# Designing a nanobody against a DUF2922 protein from Youngiibacter

The target is a DUF2922 domain-containing protein from Youngiibacter, and the sequence used here may be a single domain of it. The site of interest combines a helical surface with a stretch of strand.

Target sequence: MNSLSMVFVNKAGRNSTVRIPKVRTDVTELEIQELMNLLITKNVLFEGDQELESIDSAVITRQETMAV

Starting nanobody (VHH, 125 residues): QVQLVESGGGLVQTGGSLRLSCAASGRPLSLYNMGWFRQAPGKEREFVSSINWNGGRTFYANSVKGRFTISRDNAKNTVYLQMNSLKAEDTAVYYCAAYSWMKRLSTDESDYDYWGQGTQVTVSS

Modelled complex:
């Protein structure tokens, strides 16, 4: 199971993280970019100085689950 | 693997203007943060300008602020550097460079993974 952390810089110059706890293992760099671009362009999550302005980074974290 | 080719360099008089282009091939430019660097004879290569993958952020060296404008056209897979009010000190080989959009926009050349071969800009009085 993979999680995605999308780190943005908002208009106030501060980091703002949007996390998806479960993503496909085959998610592509282009798909992640399209999502982050949509979040910046639509900007429906934040207002004013907290509006998303740019990308800081994005990280996929692999999480292994023990079989039960 | 992205490949970068600069063009638009040449000889220009002081006070003149020149527009550099950086054409990318092999991969969409929208996957990269881009930068322009320059190296004058006998000097260290220095940062000029950078632009993130979608054009939402830019940085400029203090020596070029107000005179140079970086832009990108991802549909044409090209980054531009508009250079106005050129001075003799702007004489250099100009390089475009790129690295993954997934990292922060940077002014540090060590963060750039892919480089063009450069284009000469000569500003004469």
């Amino acid at each position: 199971m993979n999680s995605l952390s999308m780190v943005f810089v908002n208009k106030a110059g501060r980091n703002s993280t949007v996390r998806i706890p479960k993503v496909r293992t085959d998610v592509t760099e282009l798909e992640i970019q399209e999502l982050m671009n949509l979040l910046i362009t639509k900007n429906v999550l934040f207002e004013g100085d907290q509006e998303l302005e740019s990308i800081d980074s994005a990280v996929i974290t692999r999480q292994e689950t023990m079989a039960v | 693997q992205v490949q970068l080719v600069e063009s638009g360099g040449g000889l220009v008089q002081t006070g003149g203007s020149l527009r550099l282009s950086c054409a990318a091939s092999g991969r969409p430019l929208s996957l990269y943060n881009m930068g322009w660097f320059r190296q004058a004879p006998g000097k260290e290569r220095e940062f000029v300008s950078s632009i993130n993958w979608n054009g939402g952020r830019t940085f400029y060296a203090n020596s070029v602020k107000g005179r140079f404008t970086i832009s990108r056209d991802n549909a044409k897979n090209t980054v531009y550097l508009q250079m106005n009010s050129l001075k003799a000190e702007d004489t250099a080989v100009y390089y475009c460079a790129a690295y993954s959009w997934m990292k922060r926009l940077s002014t540090d050349e060590s963060d750039y993974d892919y480089w063009g071969q450069g284009t000469q800009v000569t500003v004469s009085s």

The target contributes E29, L30, I32, Q33, M36 and N37 on the helical side, and V9 and S54 through I60 in strands. Numbering runs sequentially along each chain, without an antibody scheme. Target residues are always labelled as such, and all others belong to the binder, whose binding loops are CDR1, CDR2 and CDR3.

Each round edits the best design so far, called the parent, and is judged against it. However plausible they look, all structures and binding effects here are computed, not measured.

## Round 1: S30A and G56K

S30A removes a hydroxyl from CDR1, and G56K adds a positive charge to CDR2. The starting design has no reliable placement on the target, so neither old residue has assignable contacts. The pair is predicted to be neutral. Placement stays uncertain, and the starting design remains the parent.

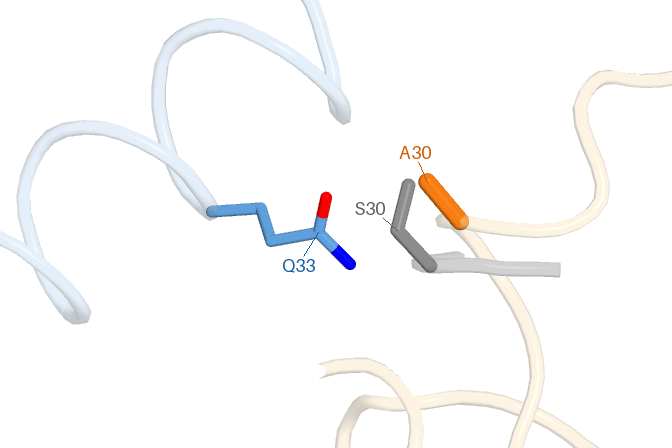
S30A near target Q33, with the old side chain in gray, the new one in orange and the target in blue. The close-ups each come from a single predicted structure, whose polar contacts are dashed; the text goes by what most predictions agree on, which may be fewer bonds.

## Round 2: S30G and L31R

In CDR1, whose contacts are still unknown, S30 loses its side chain and hydrophobic L31 becomes arginine. This combination is computed to be unfavorable and is dropped. No dependable complex emerges to explain why.

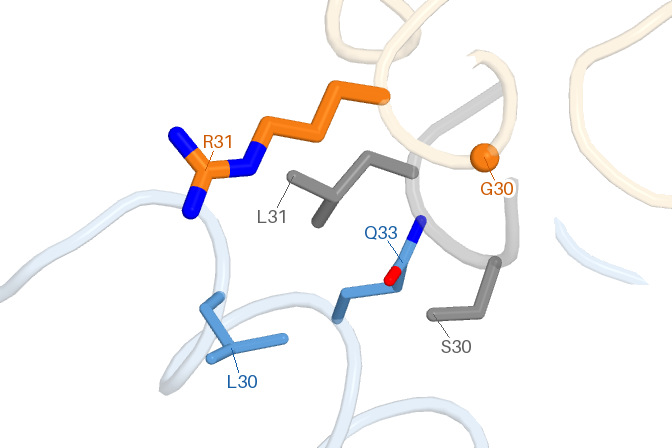
L31R and S30G beside target L30 and Q33.

## Round 3: W53E

A large aromatic in CDR2, with no known partner, gives way to a smaller, acidic residue. The modelled interface improves, and this variant becomes the parent. The nanobody now takes a defined position, with E53 against target I55, presumably through its methylene groups. That contact hardly explains why glutamate helps.

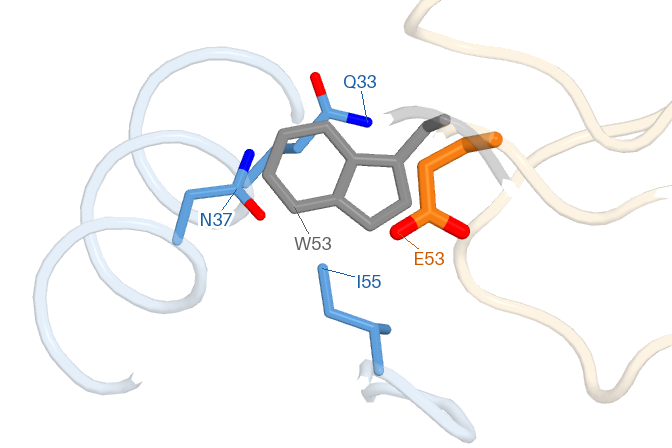
W53E with target Q33, N37 and I55.

## Round 4: E53Y and M102Y

Tyrosine replaces both E53, which rests on target I55, and M102 in CDR3. M102 lies against target E29, A58 and I60, and its backbone hydrogen-bonds to that of target A58. The variant is predicted to bind worse, so the parent stays. The defined pose is lost. A rigid ring may fit poorly in methionine's place, but either edit could be responsible.

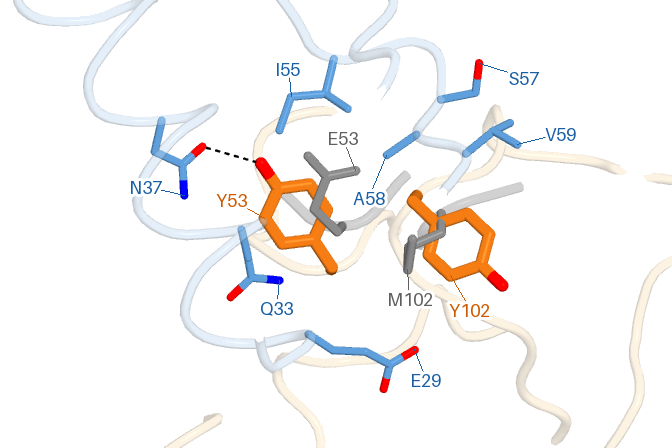
M102Y and E53Y among target residues including E29, Q33, I55 and A58.

## Round 5: E53W and M102L

E53, next to target I55, reverts to tryptophan, while leucine takes the place of M102 among target E29, A58 and I60. Together the edits are predicted to be deleterious, and neither is kept. The binder cannot be placed with confidence. Leucine's branching may spoil the fit, although the starting design, which also has W53, is itself unsettled.

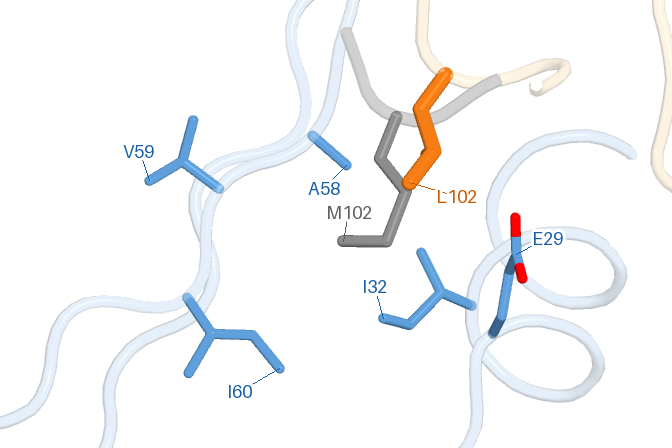
M102L with target E29, I32, A58, V59 and I60.

## Round 6: S30M

S30, which hydrogen-bonds through its backbone to target Q33, becomes methionine. The computed effect is neutral, leaving the parent unchanged. M30 makes the same bond, as is reasonable for an interaction that needs no particular side chain.

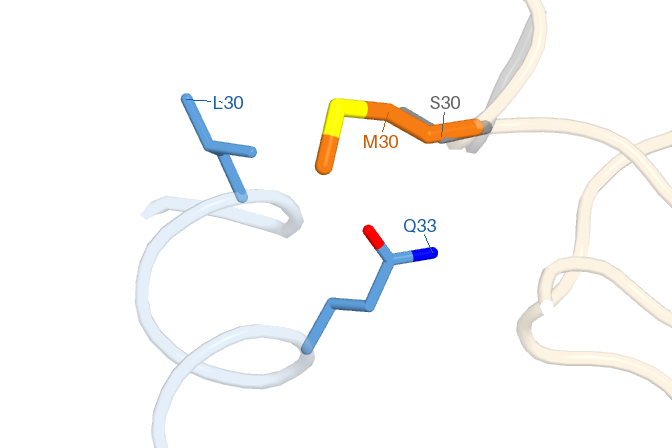
S30M next to target L30 and Q33.

## Round 7: M102T

This time M102 changes alone, putting threonine where methionine meets target E29, A58 and I60. The modelled interface deteriorates sharply, and the edit is discarded. No trustworthy pose remains. Short, polar and β-branched, threonine probably cannot span the space between helix and strand that methionine fills.

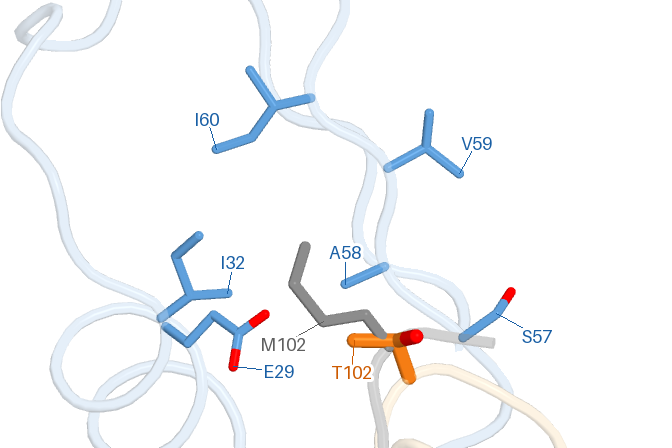
M102T amid target E29, I32 and S57 through I60.

## Round 8: N52S and M102F

N52 in CDR2, which only grazes target I55, shrinks to serine. Phenylalanine replaces M102 against target E29, A58 and I60. Predicted binding is much worse, and the parent is retained. The variant has no settled orientation. The edits are not separated, but the series at position 102 suggests that hydrophobicity is not enough without methionine's slender, flexible shape.

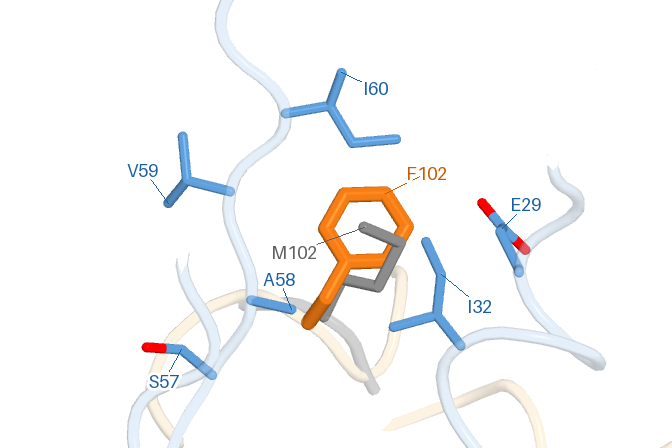
M102F facing target residues including E29, I32, A58 and I60.

## Round 9: E53W and T107Y

E53, in contact with target I55, becomes tryptophan. T107 in CDR3, which has no persistent target contact, becomes tyrosine. The pair is computed to be favorable and is carried forward. W53 lies against both target Q33 and I55, its broad ring reaching from helix to strand, while Y107 finds no lasting partner.

This new parent differs from the starting design only by T107Y, so tyrosine helps when W53 is present. The contacts do not show how; an effect on the shape of CDR3 is one possibility.

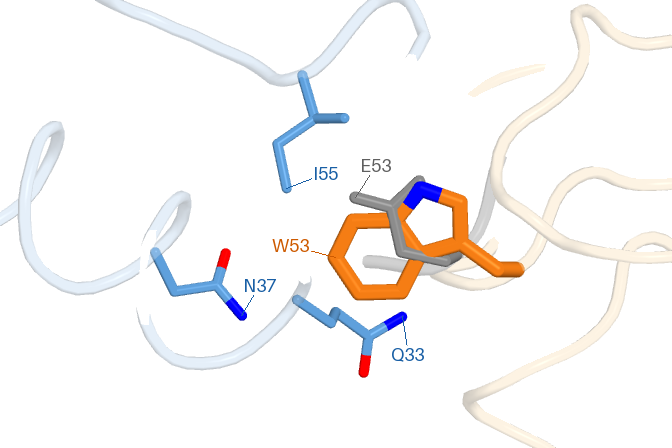
E53W alongside target Q33, N37 and I55.

## Round 10: W101V

W101 in CDR3 nestles among target I32, Q33, M36, I55 and A58, and is exchanged for valine. The edit is predicted to be strongly deleterious and is not kept. The complex becomes ill-defined. Valine is hydrophobic, but is probably far too small to cover the same surface.

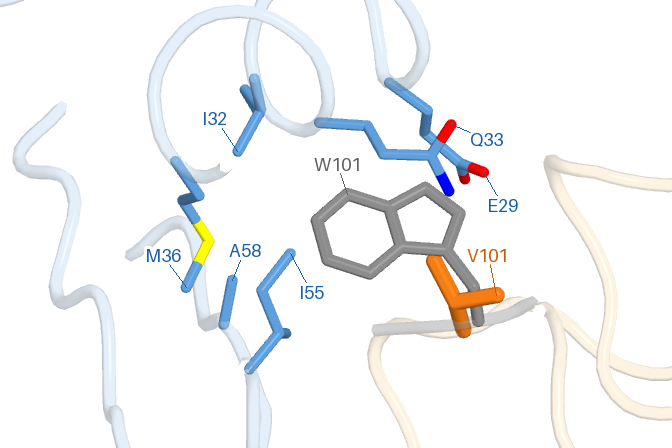
W101V laid onto the parent's pose, with target E29, I32, Q33, M36, I55 and A58.

## Round 11: W101D

Aspartate now replaces W101 in the same patch, around target I32, M36 and A58. The result is computed to be highly unfavorable, so tryptophan stays. No reliable pose is found. Besides giving up the ring's packing, the edit would push a charge into largely nonpolar surroundings, likely at a high cost in lost hydration.

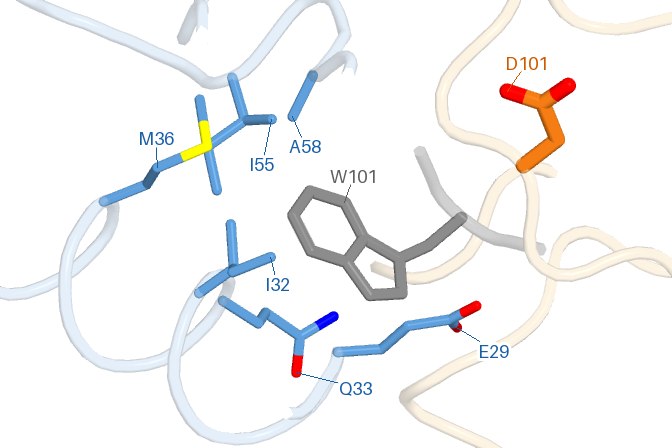
W101D superimposed on the parent's pose, near target residues including I32, M36, I55 and A58.

## Round 12: R27F and L31I

In CDR1, R27 brushes target E29 and L31 leans on target L30. They become phenylalanine and isoleucine, respectively. The variant is predicted to bind far worse and is set aside. Its position on the target is unresolved. Losing a positive charge near target E29 could matter, as could β-branching at position 31, but the two cannot be told apart.

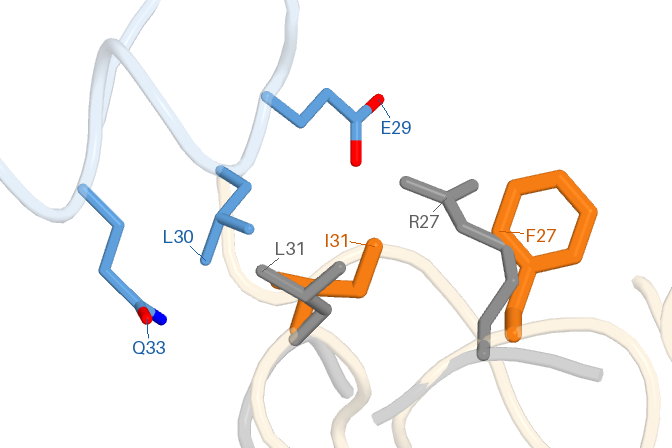
L31I and R27F with target E29, L30 and Q33.

## Round 13: L31Y and G56D

Tyrosine replaces L31, the neighbor of target L30, and aspartate replaces G56, which has no stable contact. The modelled interface improves, and both edits enter the parent. Y31 lies along target E29 and Q33, while binder D56 touches target S54 and hydrogen-bonds to the backbone of target I55.

Other contacts shift too. R27 forms a salt bridge with target E29, and target N37 gains packing from W53 and a hydrogen bond from N54. Meanwhile, target E29 loses its hydrogen bond from S100 and its packing with M102, and W101 leaves target I55. The gain may reflect this wider resettling, and neither edit can be credited alone.

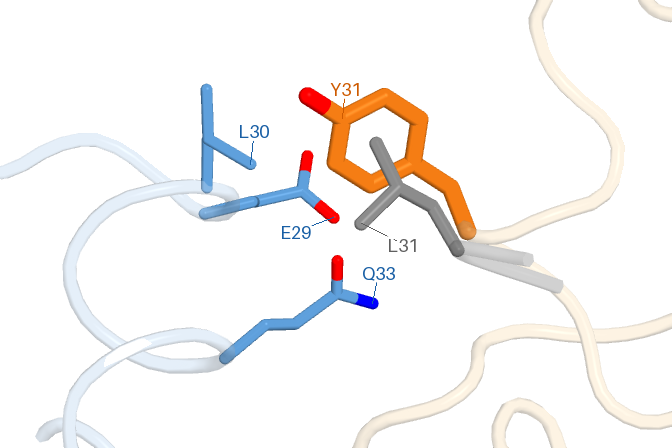
L31Y against target E29, L30 and Q33.

## Round 14: D56F and W101H

Binder D56, which engages target S54 and I55, becomes phenylalanine. Histidine replaces W101, which hydrogen-bonds to target E29 and contacts target I32, Q33, M36 and A58 as well. The predicted effect is severely deleterious, and the parent stands. The model no longer settles on a pose. Histidine's smaller ring may underfill the patch, in line with the other W101 edits, though D56F may contribute.

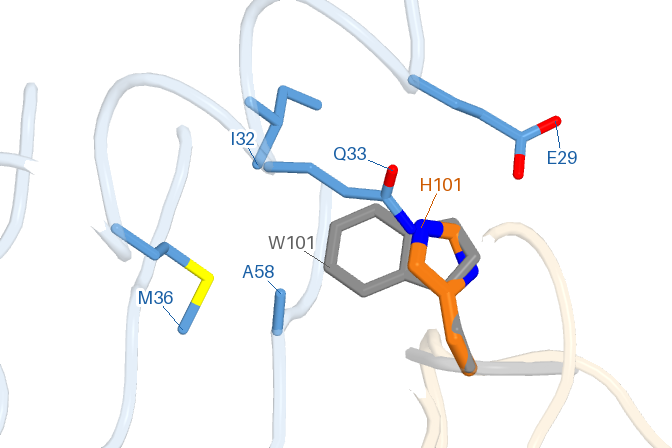
W101H placed on the parent's pose, with target E29, I32, Q33, M36 and A58.

## Round 15: R104D and D113K

Two CDR3 charges are reversed. R104 lies against target D56 and forms a salt bridge with it, whereas D113 has no consistent target contact. The swap is computed to be very unfavorable and is rejected. No credible placement survives. Repulsion between D104 and target D56 is a likely cause, but D113K could also disturb the loop.

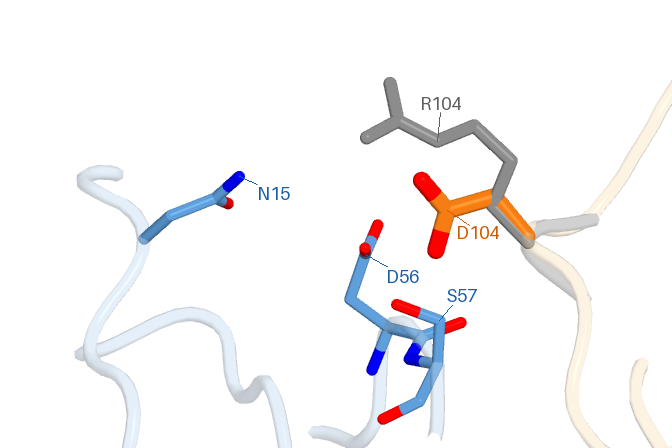
R104D overlaid on the parent's pose, near target N15, D56 and S57.

## Round 16: N52F

N52, in only glancing contact with target I55, becomes phenylalanine. The modelled interface deteriorates greatly, so asparagine is kept. The binding orientation is now uncertain. There may be no room for a ring, or asparagine may support the shape of CDR2; a light contact does not mean a position is free to change.

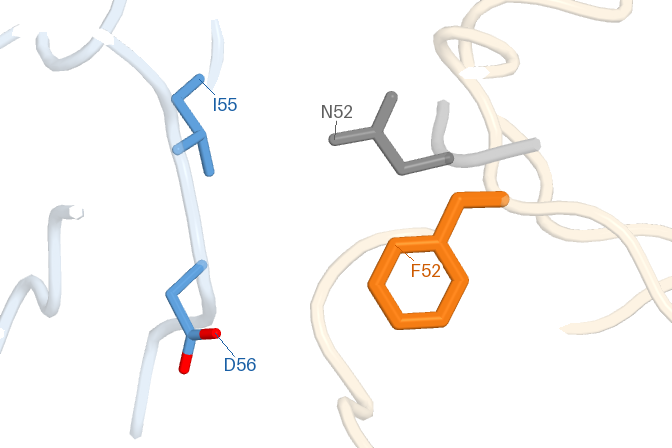
N52F beside target I55 and D56.

## Round 17: S30M

Methionine is tried at position 30 in the current parent, where the S30 backbone still bonds to target Q33. The edit is predicted to be beneficial and is adopted. M30 shows only that same hydrogen bond, so the contacts do not explain the gain. Since this edit is neutral in round 6, its value appears to depend on the surrounding sequence.

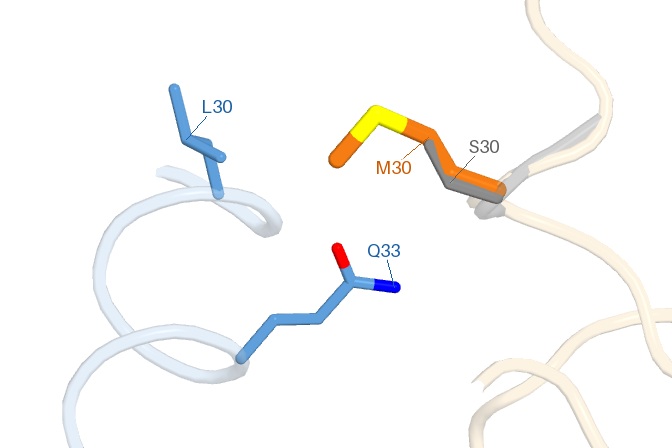
S30M with target L30 and Q33.

## Round 18: Y31F, N54Q and R104S

Y31, resting on target E29 and Q33, loses its hydroxyl. N54, hydrogen-bonded to target N37, lengthens to glutamine. R104, the salt-bridge partner of target D56, shortens to serine. The variant is predicted to bind better and becomes the parent.

F31 keeps the tyrosine's partners and adds target L30, Q54 preserves the bond to target N37, and S104 hydrogen-bonds to target D56. M102 regains target E29, while W53 loses target N37 and binder D56 releases target S54 and I55. Closer nonpolar packing on the helix may help, but no edit is isolated. The salt bridge from position 104 is evidently dispensable in this combination.

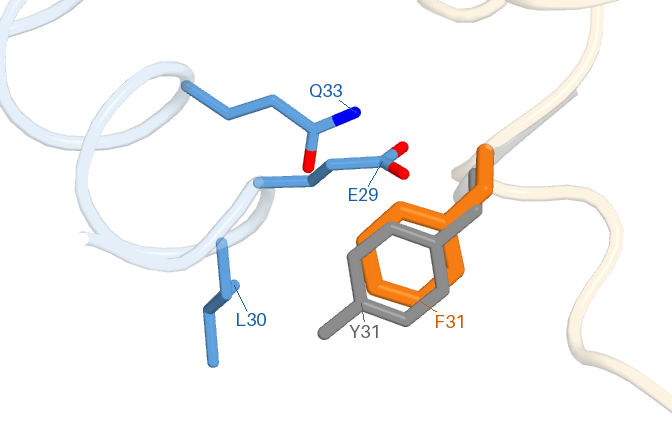
Y31F alongside target E29, L30 and Q33.

## The resulting design

The best design overall comes from round 18: QVQLVESGGGLVQTGGSLRLSCAASGRPLMFYNMGWFRQAPGKEREFVSSINWQGDRTFYANSVKGRFTISRDNAKNTVYLQMNSLKAEDTAVYYCAAYSWMKSLSYDESDYDYWGQGTQVTVSS

Relative to the start, it carries S30M, L31F, N54Q, G56D, R104S and T107Y, with position 53 back at tryptophan. It is predicted to bind far better than the starting nanobody, and its interface is modelled with confidence.

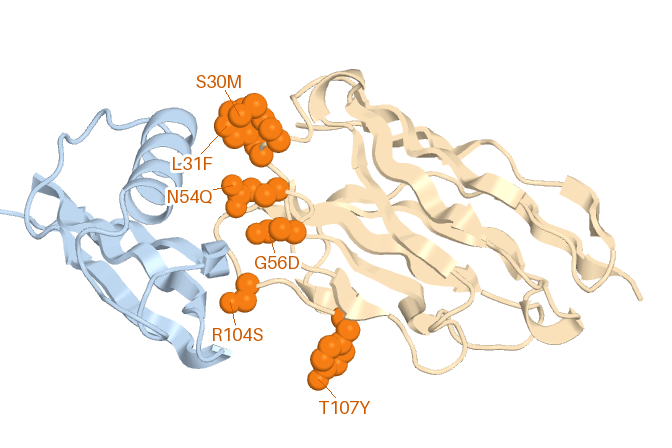
The final complex, with the target in pale blue, the binder in pale orange and side chains that differ from the start as orange spheres.

## What this target wants from a binder

The predictions favor a hydrophobic CDR3 core spanning helix and strand. Position 101 calls for tryptophan, which covers target I32, Q33, M36 and A58 and hydrogen-bonds to target E29. Position 102 calls for flexible methionine, which reaches target E29, A58 and I60 while pairing its backbone with that of target A58. Aromatics flank this core in the best model, with F31 on target E29, L30 and Q33, and W53 on target Q33 and I55.

Around the core, the models favor complementary polar groups. R27 pairs with target E29, R57 with target D56, and an amide at position 54 with target N37. Position 104 suits a hydrogen-bond donor for target D56, whether serine or arginine. M30 and Y107 help in particular backgrounds, for reasons the contacts leave open.

The predictions argue against shrinking W101, replacing M102 with branched or aromatic residues, and putting a bulky ring at position 52. On the weaker evidence of paired edits, they also discourage removing the charge of R27 or placing an acid at position 104, opposite target D56.